Side-chain swaps in a minibinder against a cyanobacterial DUF4258 protein

The target is a DUF4258 domain-containing protein from Cyanobacteriota.

Target sequence: MKLSKILHSLVEKDAKIVAIPEFIIAGTYHDENHAQRRMQQRAINVNMIRVALAYGKYQFHSHARTWTLLDKCLKNTIYDSLIDDLRGLRIIAPIDKEEKCLFITTVYWDFKLAN

Starting binder: SNFKLKFIARDKEGNLVKVYQGEDEDYNIVHIAEKEKDGETYIYPASFIEVRELYRLAKENGEYIVYQ

Every structure and binding outcome here is a computed prediction, and none has been measured.

The first variant makes the binder swaps I29->V/Q68->M, and predicted affinity is higher. On the binder's third strand, I29 lies against target I25 and V46, while the smaller valine reaches only I25. At the C-terminus, Q68 has no lasting contact and methionine just grazes target E22. These contacts don't explain the gain or say which swap supplies it. The variant becomes the template, the best design so far, on which further swaps are made.

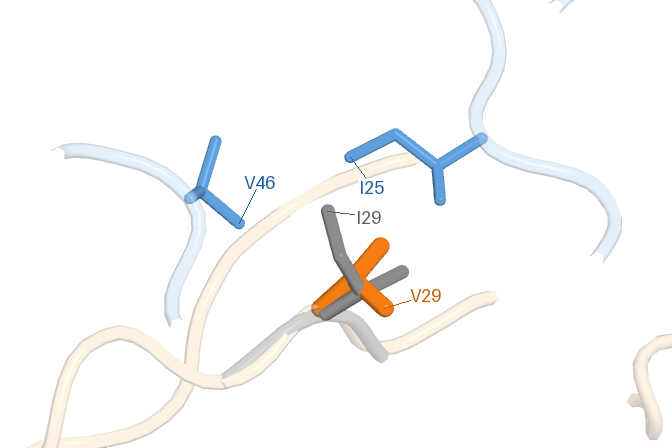
I29->V with the old side chain in gray, the new one in orange, and target I25 and V46 in blue. Dashes in these pictures mark polar contacts in a single prediction; the text counts only contacts that most of the models share.

Q21->M gives much lower predicted affinity. This glutamine on the second strand hydrogen bonds to the backbone of target F23 and I25. Methionine is similar in size but has no amide, and the binder can no longer be placed reliably, probably for want of those bonds.

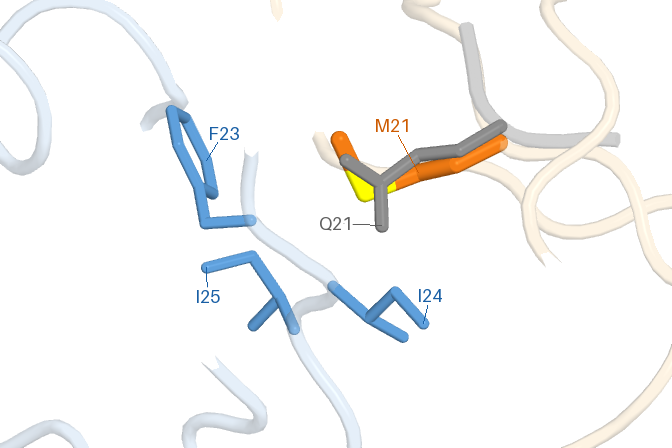
Q21->M beside target F23, I24 and I25.

With Q21->V, predicted affinity is also far lower, and no convincing complex emerges. Valine generally suits a strand, but its side chain cannot hydrogen bond to target F23 or I25 either. That points to the amide as the useful feature, and the template keeps Q21.

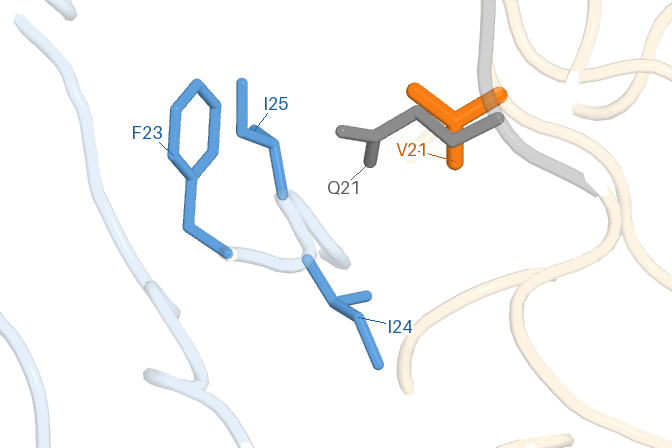
Q21->V beside target F23, I24 and I25.

R52->H/M68->Q lowers predicted affinity sharply. From the binder's helix, R52 rests on target A26 and hydrogen bonds to its backbone. Histidine touches target A26, F103 and T105, and binder V51 now meets A26 too, but the hydrogen bond is gone. Position 68 only brushes target E22 either way, so the lost bond is the likelier cause, though the pair cannot prove it.

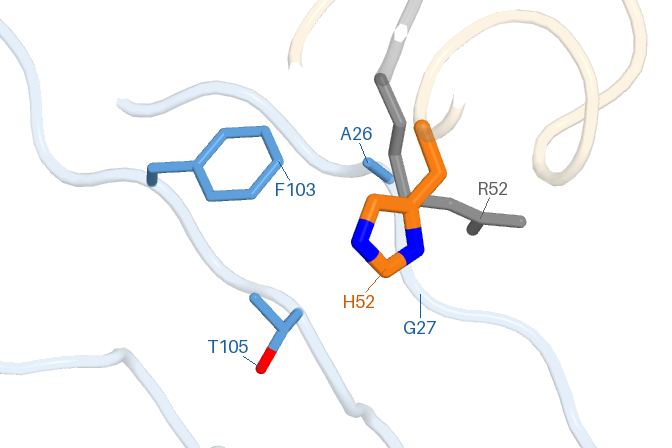
R52->H with target A26, G27, F103 and T105.

V66->P leaves predicted affinity about the same. Valine in the binder's tail has no steady partner, and proline only skims target K100, so there is apparently little to gain or lose. The template retains valine.

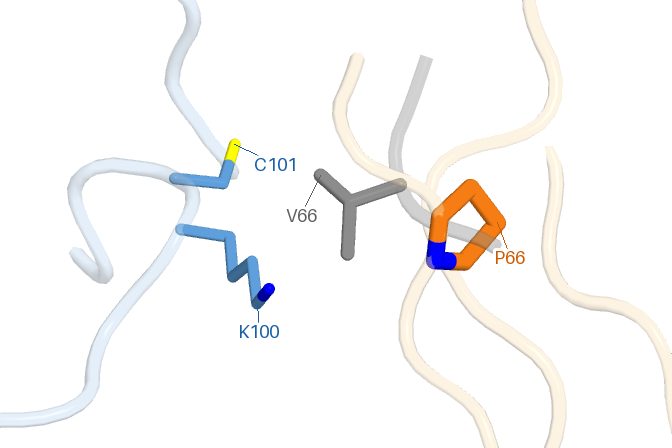
V66->P near target K100 and C101.

For Y27->E/F48->K, predicted affinity is much lower. Y27 on the third strand lies against target S4, H8 and N45 and shares a main-chain hydrogen bond with V46, while F48 on the helix covers target I25, A26 and G27. With both rings replaced by flexible, charged side chains, the docking becomes uncertain. Lost packing is a plausible reason, at either site or both.

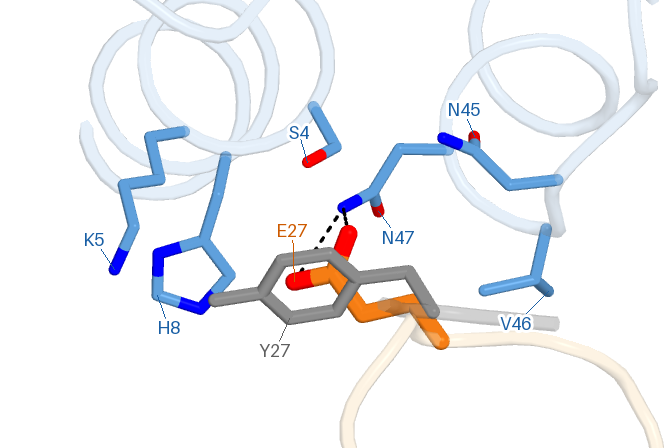
Y27->E among target S4, K5, H8, N45, V46 and N47.

H31->E/R52->N sends predicted affinity far lower, with no dependable bound structure. In the template, H31 on the third strand hydrogen bonds to the backbone of target I25, and R52 to that of A26. Glutamate normally cannot donate a hydrogen bond and asparagine is much shorter than arginine, so either swap could break a link to this stretch.

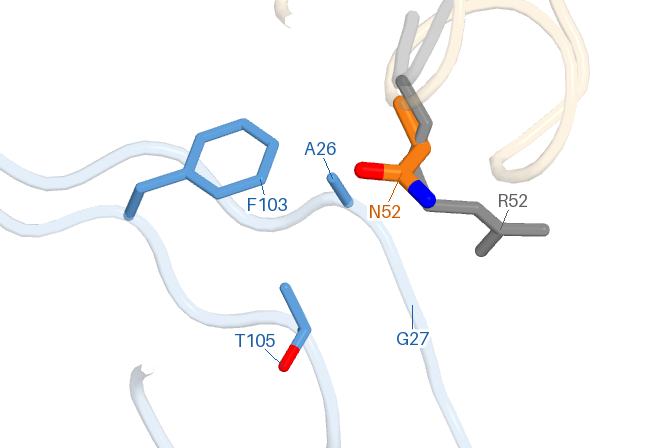
R52->N with target A26, G27, F103 and T105.

V51->I/Y64->K yields higher predicted affinity and becomes the template. On the helix, V51 hardly reaches target I24 and A26, whereas isoleucine, one carbon larger, settles against A26 and F103. In the tail, Y64 has no steady contact and lysine lightly touches target E98. Binder Y55 also trades its packing against target I24 for a hydrogen bond to D96. Better hydrophobic filling and a positive charge near an acidic loop may both help.

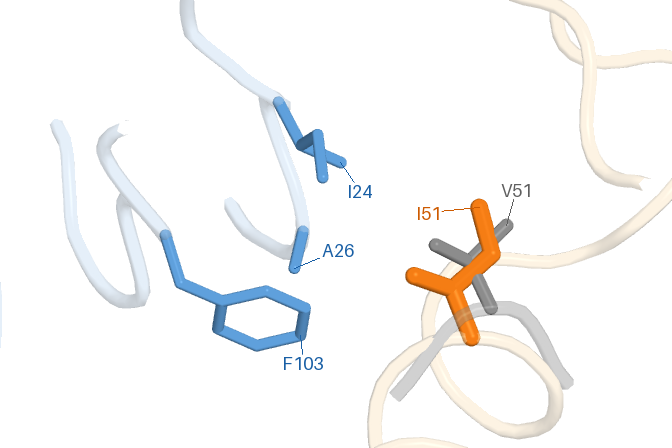
V51->I next to target I24, A26 and F103.

After F48->Y/R52->L, predicted affinity is much lower. Tyrosine covers the same target stretch as phenylalanine, I25 through T28. Leucine touches target T105 but gives up both the packing and the backbone hydrogen bond that arginine makes at A26. Suspicion again falls on losing R52, although the added hydroxyl at 48 is not tested alone.

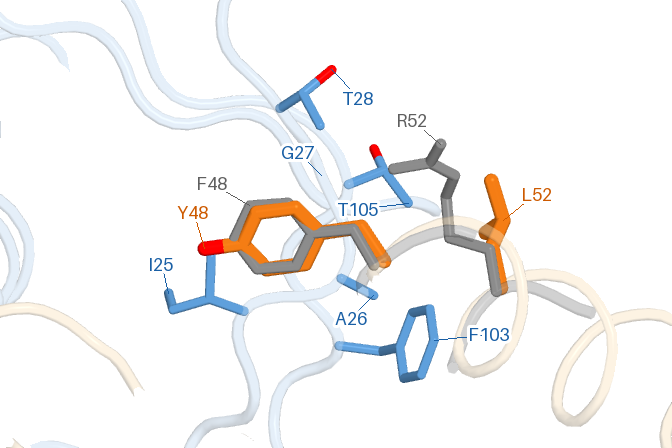
F48->Y/R52->L with target I25 through T28, F103 and T105.

The pair E23->D/K59->N drops predicted affinity far below the template's and leaves the binding mode unresolved. E23 on the second strand leans on target V46 and forms a salt bridge with R50, while K59 on the helix pairs with target D96. Aspartate keeps the charge with less reach and asparagine is neutral, so both salt bridges may suffer.

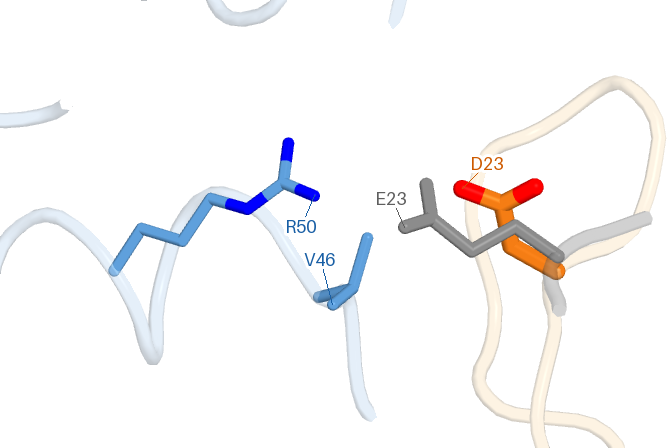
E23->D beside target V46 and R50.

With I65->V, predicted affinity is essentially unchanged. Neither side chain holds a contact with the target from this tail position, and isoleucine stays.

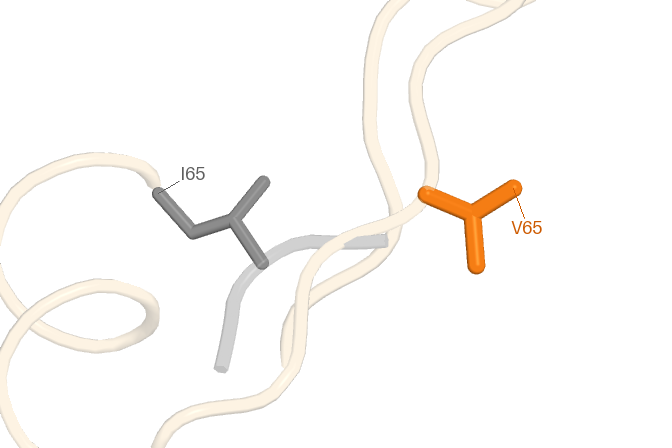
I65->V, with the old binder overlaid on the new pose and no target residue near enough to draw.

Y27->H holds predicted affinity about level. Histidine loses target S4 but still lies against H8 and N45 and keeps the main-chain bond to V46. A smaller aromatic ring seems sufficient here, though the template continues with tyrosine.

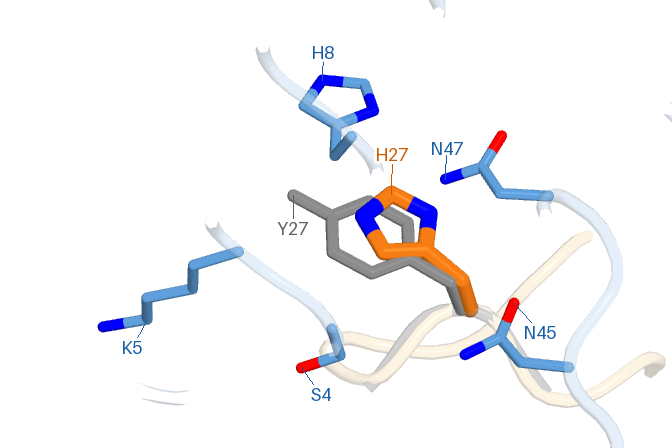
Y27->H among target S4, K5, H8, N45 and N47.

E23->L/I51->V makes predicted affinity much lower, and the binder finds no reliable placement. Leucine cannot replace glutamate's salt bridge to target R50, and valine shortens the side chain that meets target A26 and F103. Since earlier templates dock with V51, the loss of E23 is probably the larger problem.

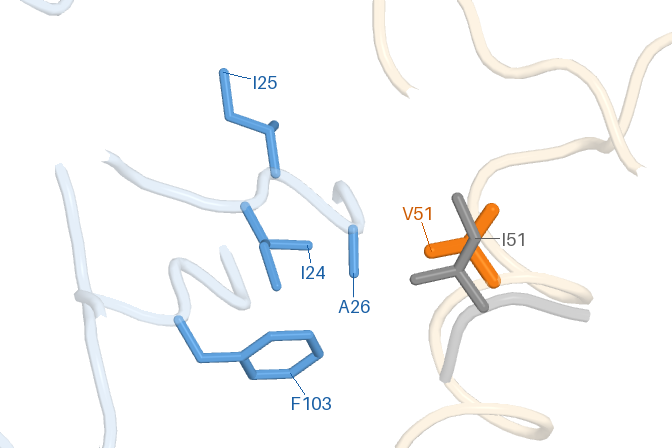
I51->V next to target I24, I25, A26 and F103.

For Y27->R, predicted affinity is far lower. Tyrosine's fit against target S4, H8 and N45 gives way to a complex too uncertain to read. Given that histidine is tolerated, this site appears to prefer a flat ring to a long, charged chain. Repulsion from nearby target K5 could also play a part.

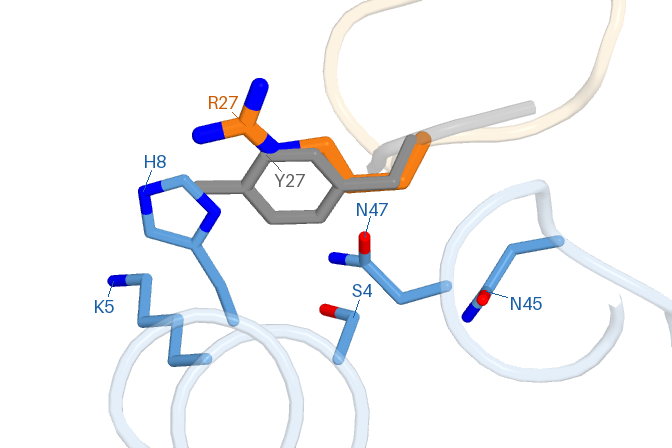
Y27->R among target S4, K5, H8, N45 and N47.

Y67->K lowers predicted affinity. This tail tyrosine rests on target I24 and C101, whereas lysine makes no lasting contact. Binder I51 also loses target F103, and binder Y55 its hydrogen bond to target D96, suggesting that nonpolar contact at 67 helps seat the helix.

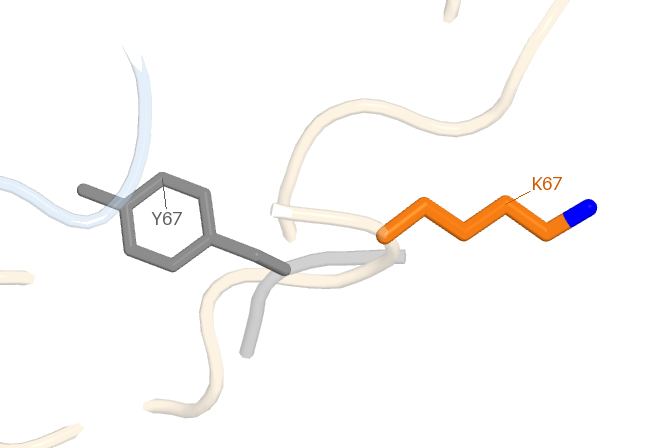
Y67->K, with the old binder overlaid on the new pose and no target residue near enough to draw.

With F7->M, predicted affinity is higher, and the swap joins the template. On the first strand, phenylalanine presses against target I24, while methionine only grazes I24 and F103. The gains appear elsewhere, as binder K6 now lies against target F23 and binder Y55 against target P94. A more flexible side chain may let its neighbors settle closer.

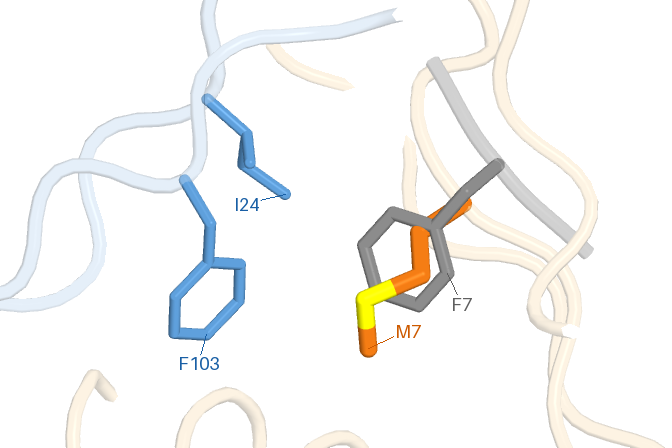
F7->M near target I24 and F103.

Q21->A/E23->D results in much lower predicted affinity and no trustworthy docking. Alanine removes the amide that bonds to the backbone of target F23 and I25, along with most of the side chain that meets I24. Aspartate shortens the reach toward target V46 and R50. The single swaps at 21 suggest that losing glutamine could be enough, so aspartate's share is unknown.

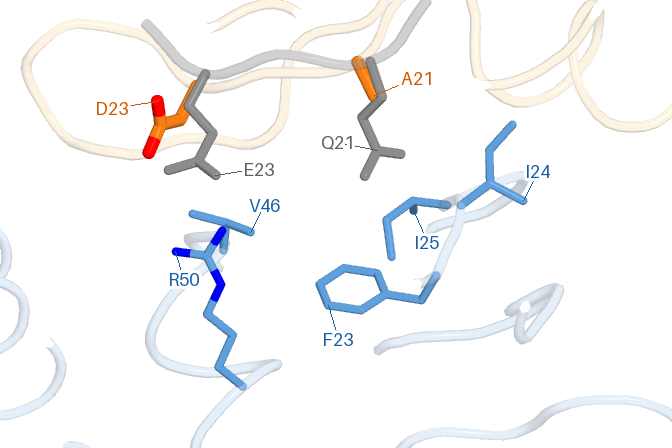
Q21->A/E23->D with target F23, I24, I25, V46 and R50.

Y67->L gives higher predicted affinity and is kept. In the current template tyrosine packs only against target C101, while leucine reaches both C101 and F103. Together with the lysine result, this suggests a hydrophobic site that a compact, branched side chain fits well.

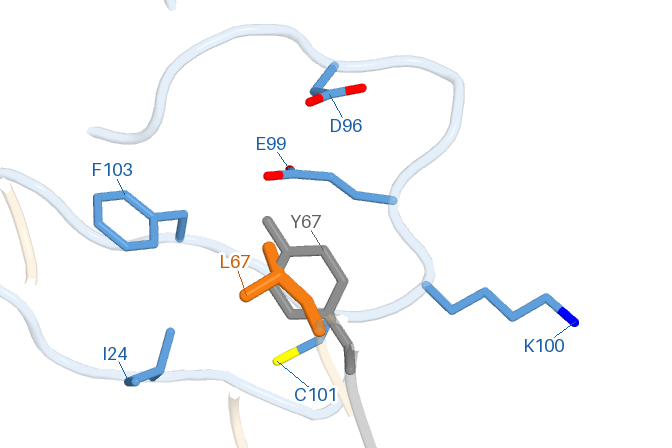
Y67->L with target I24, D96, E99, K100, C101 and F103.

That variant is the best overall. It carries F7->M/I29->V/V51->I/Y64->K/Y67->L/Q68->M, its interface is modelled with confidence, and its predicted affinity is much higher than the starting binder's.

Final binder: SNFKLKMIARDKEGNLVKVYQGEDEDYNVVHIAEKEKDGETYIYPASFIEIRELYRLAKENGEKIVLM

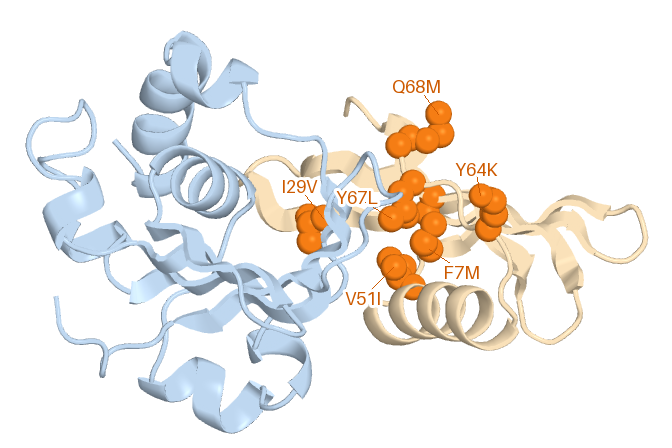
The whole final complex, with the target pale blue, the binder pale orange, and side chains that differ from the start as orange spheres.

Against this target, the predictions favor a binder whose side chains hydrogen bond to the backbone from target F23 to A26. Binder K6, Q21, H31 and R52 do this, with the clearest evidence for Q21 and support for R52 from paired swaps only. Around those bonds they favor nonpolar packing: binder F48 over target I25 to T28, isoleucine at 51 and leucine at 67 against target F103, and methionine over phenylalanine at 7. Binder position 27 does best with a ring, either tyrosine or histidine, against target H8 and N45.

The favored design also matches charges, pairing binder K6, E23, D26, K59 and K64 with target E22, R50, K2, D96 and E98, respectively. The predictions argue against a nonpolar residue at binder position 21, arginine at 27 and lysine at 67, and, less directly, against replacing R52 or shortening or neutralizing E23. The swaps tried at binder positions 65 and 66 make little difference.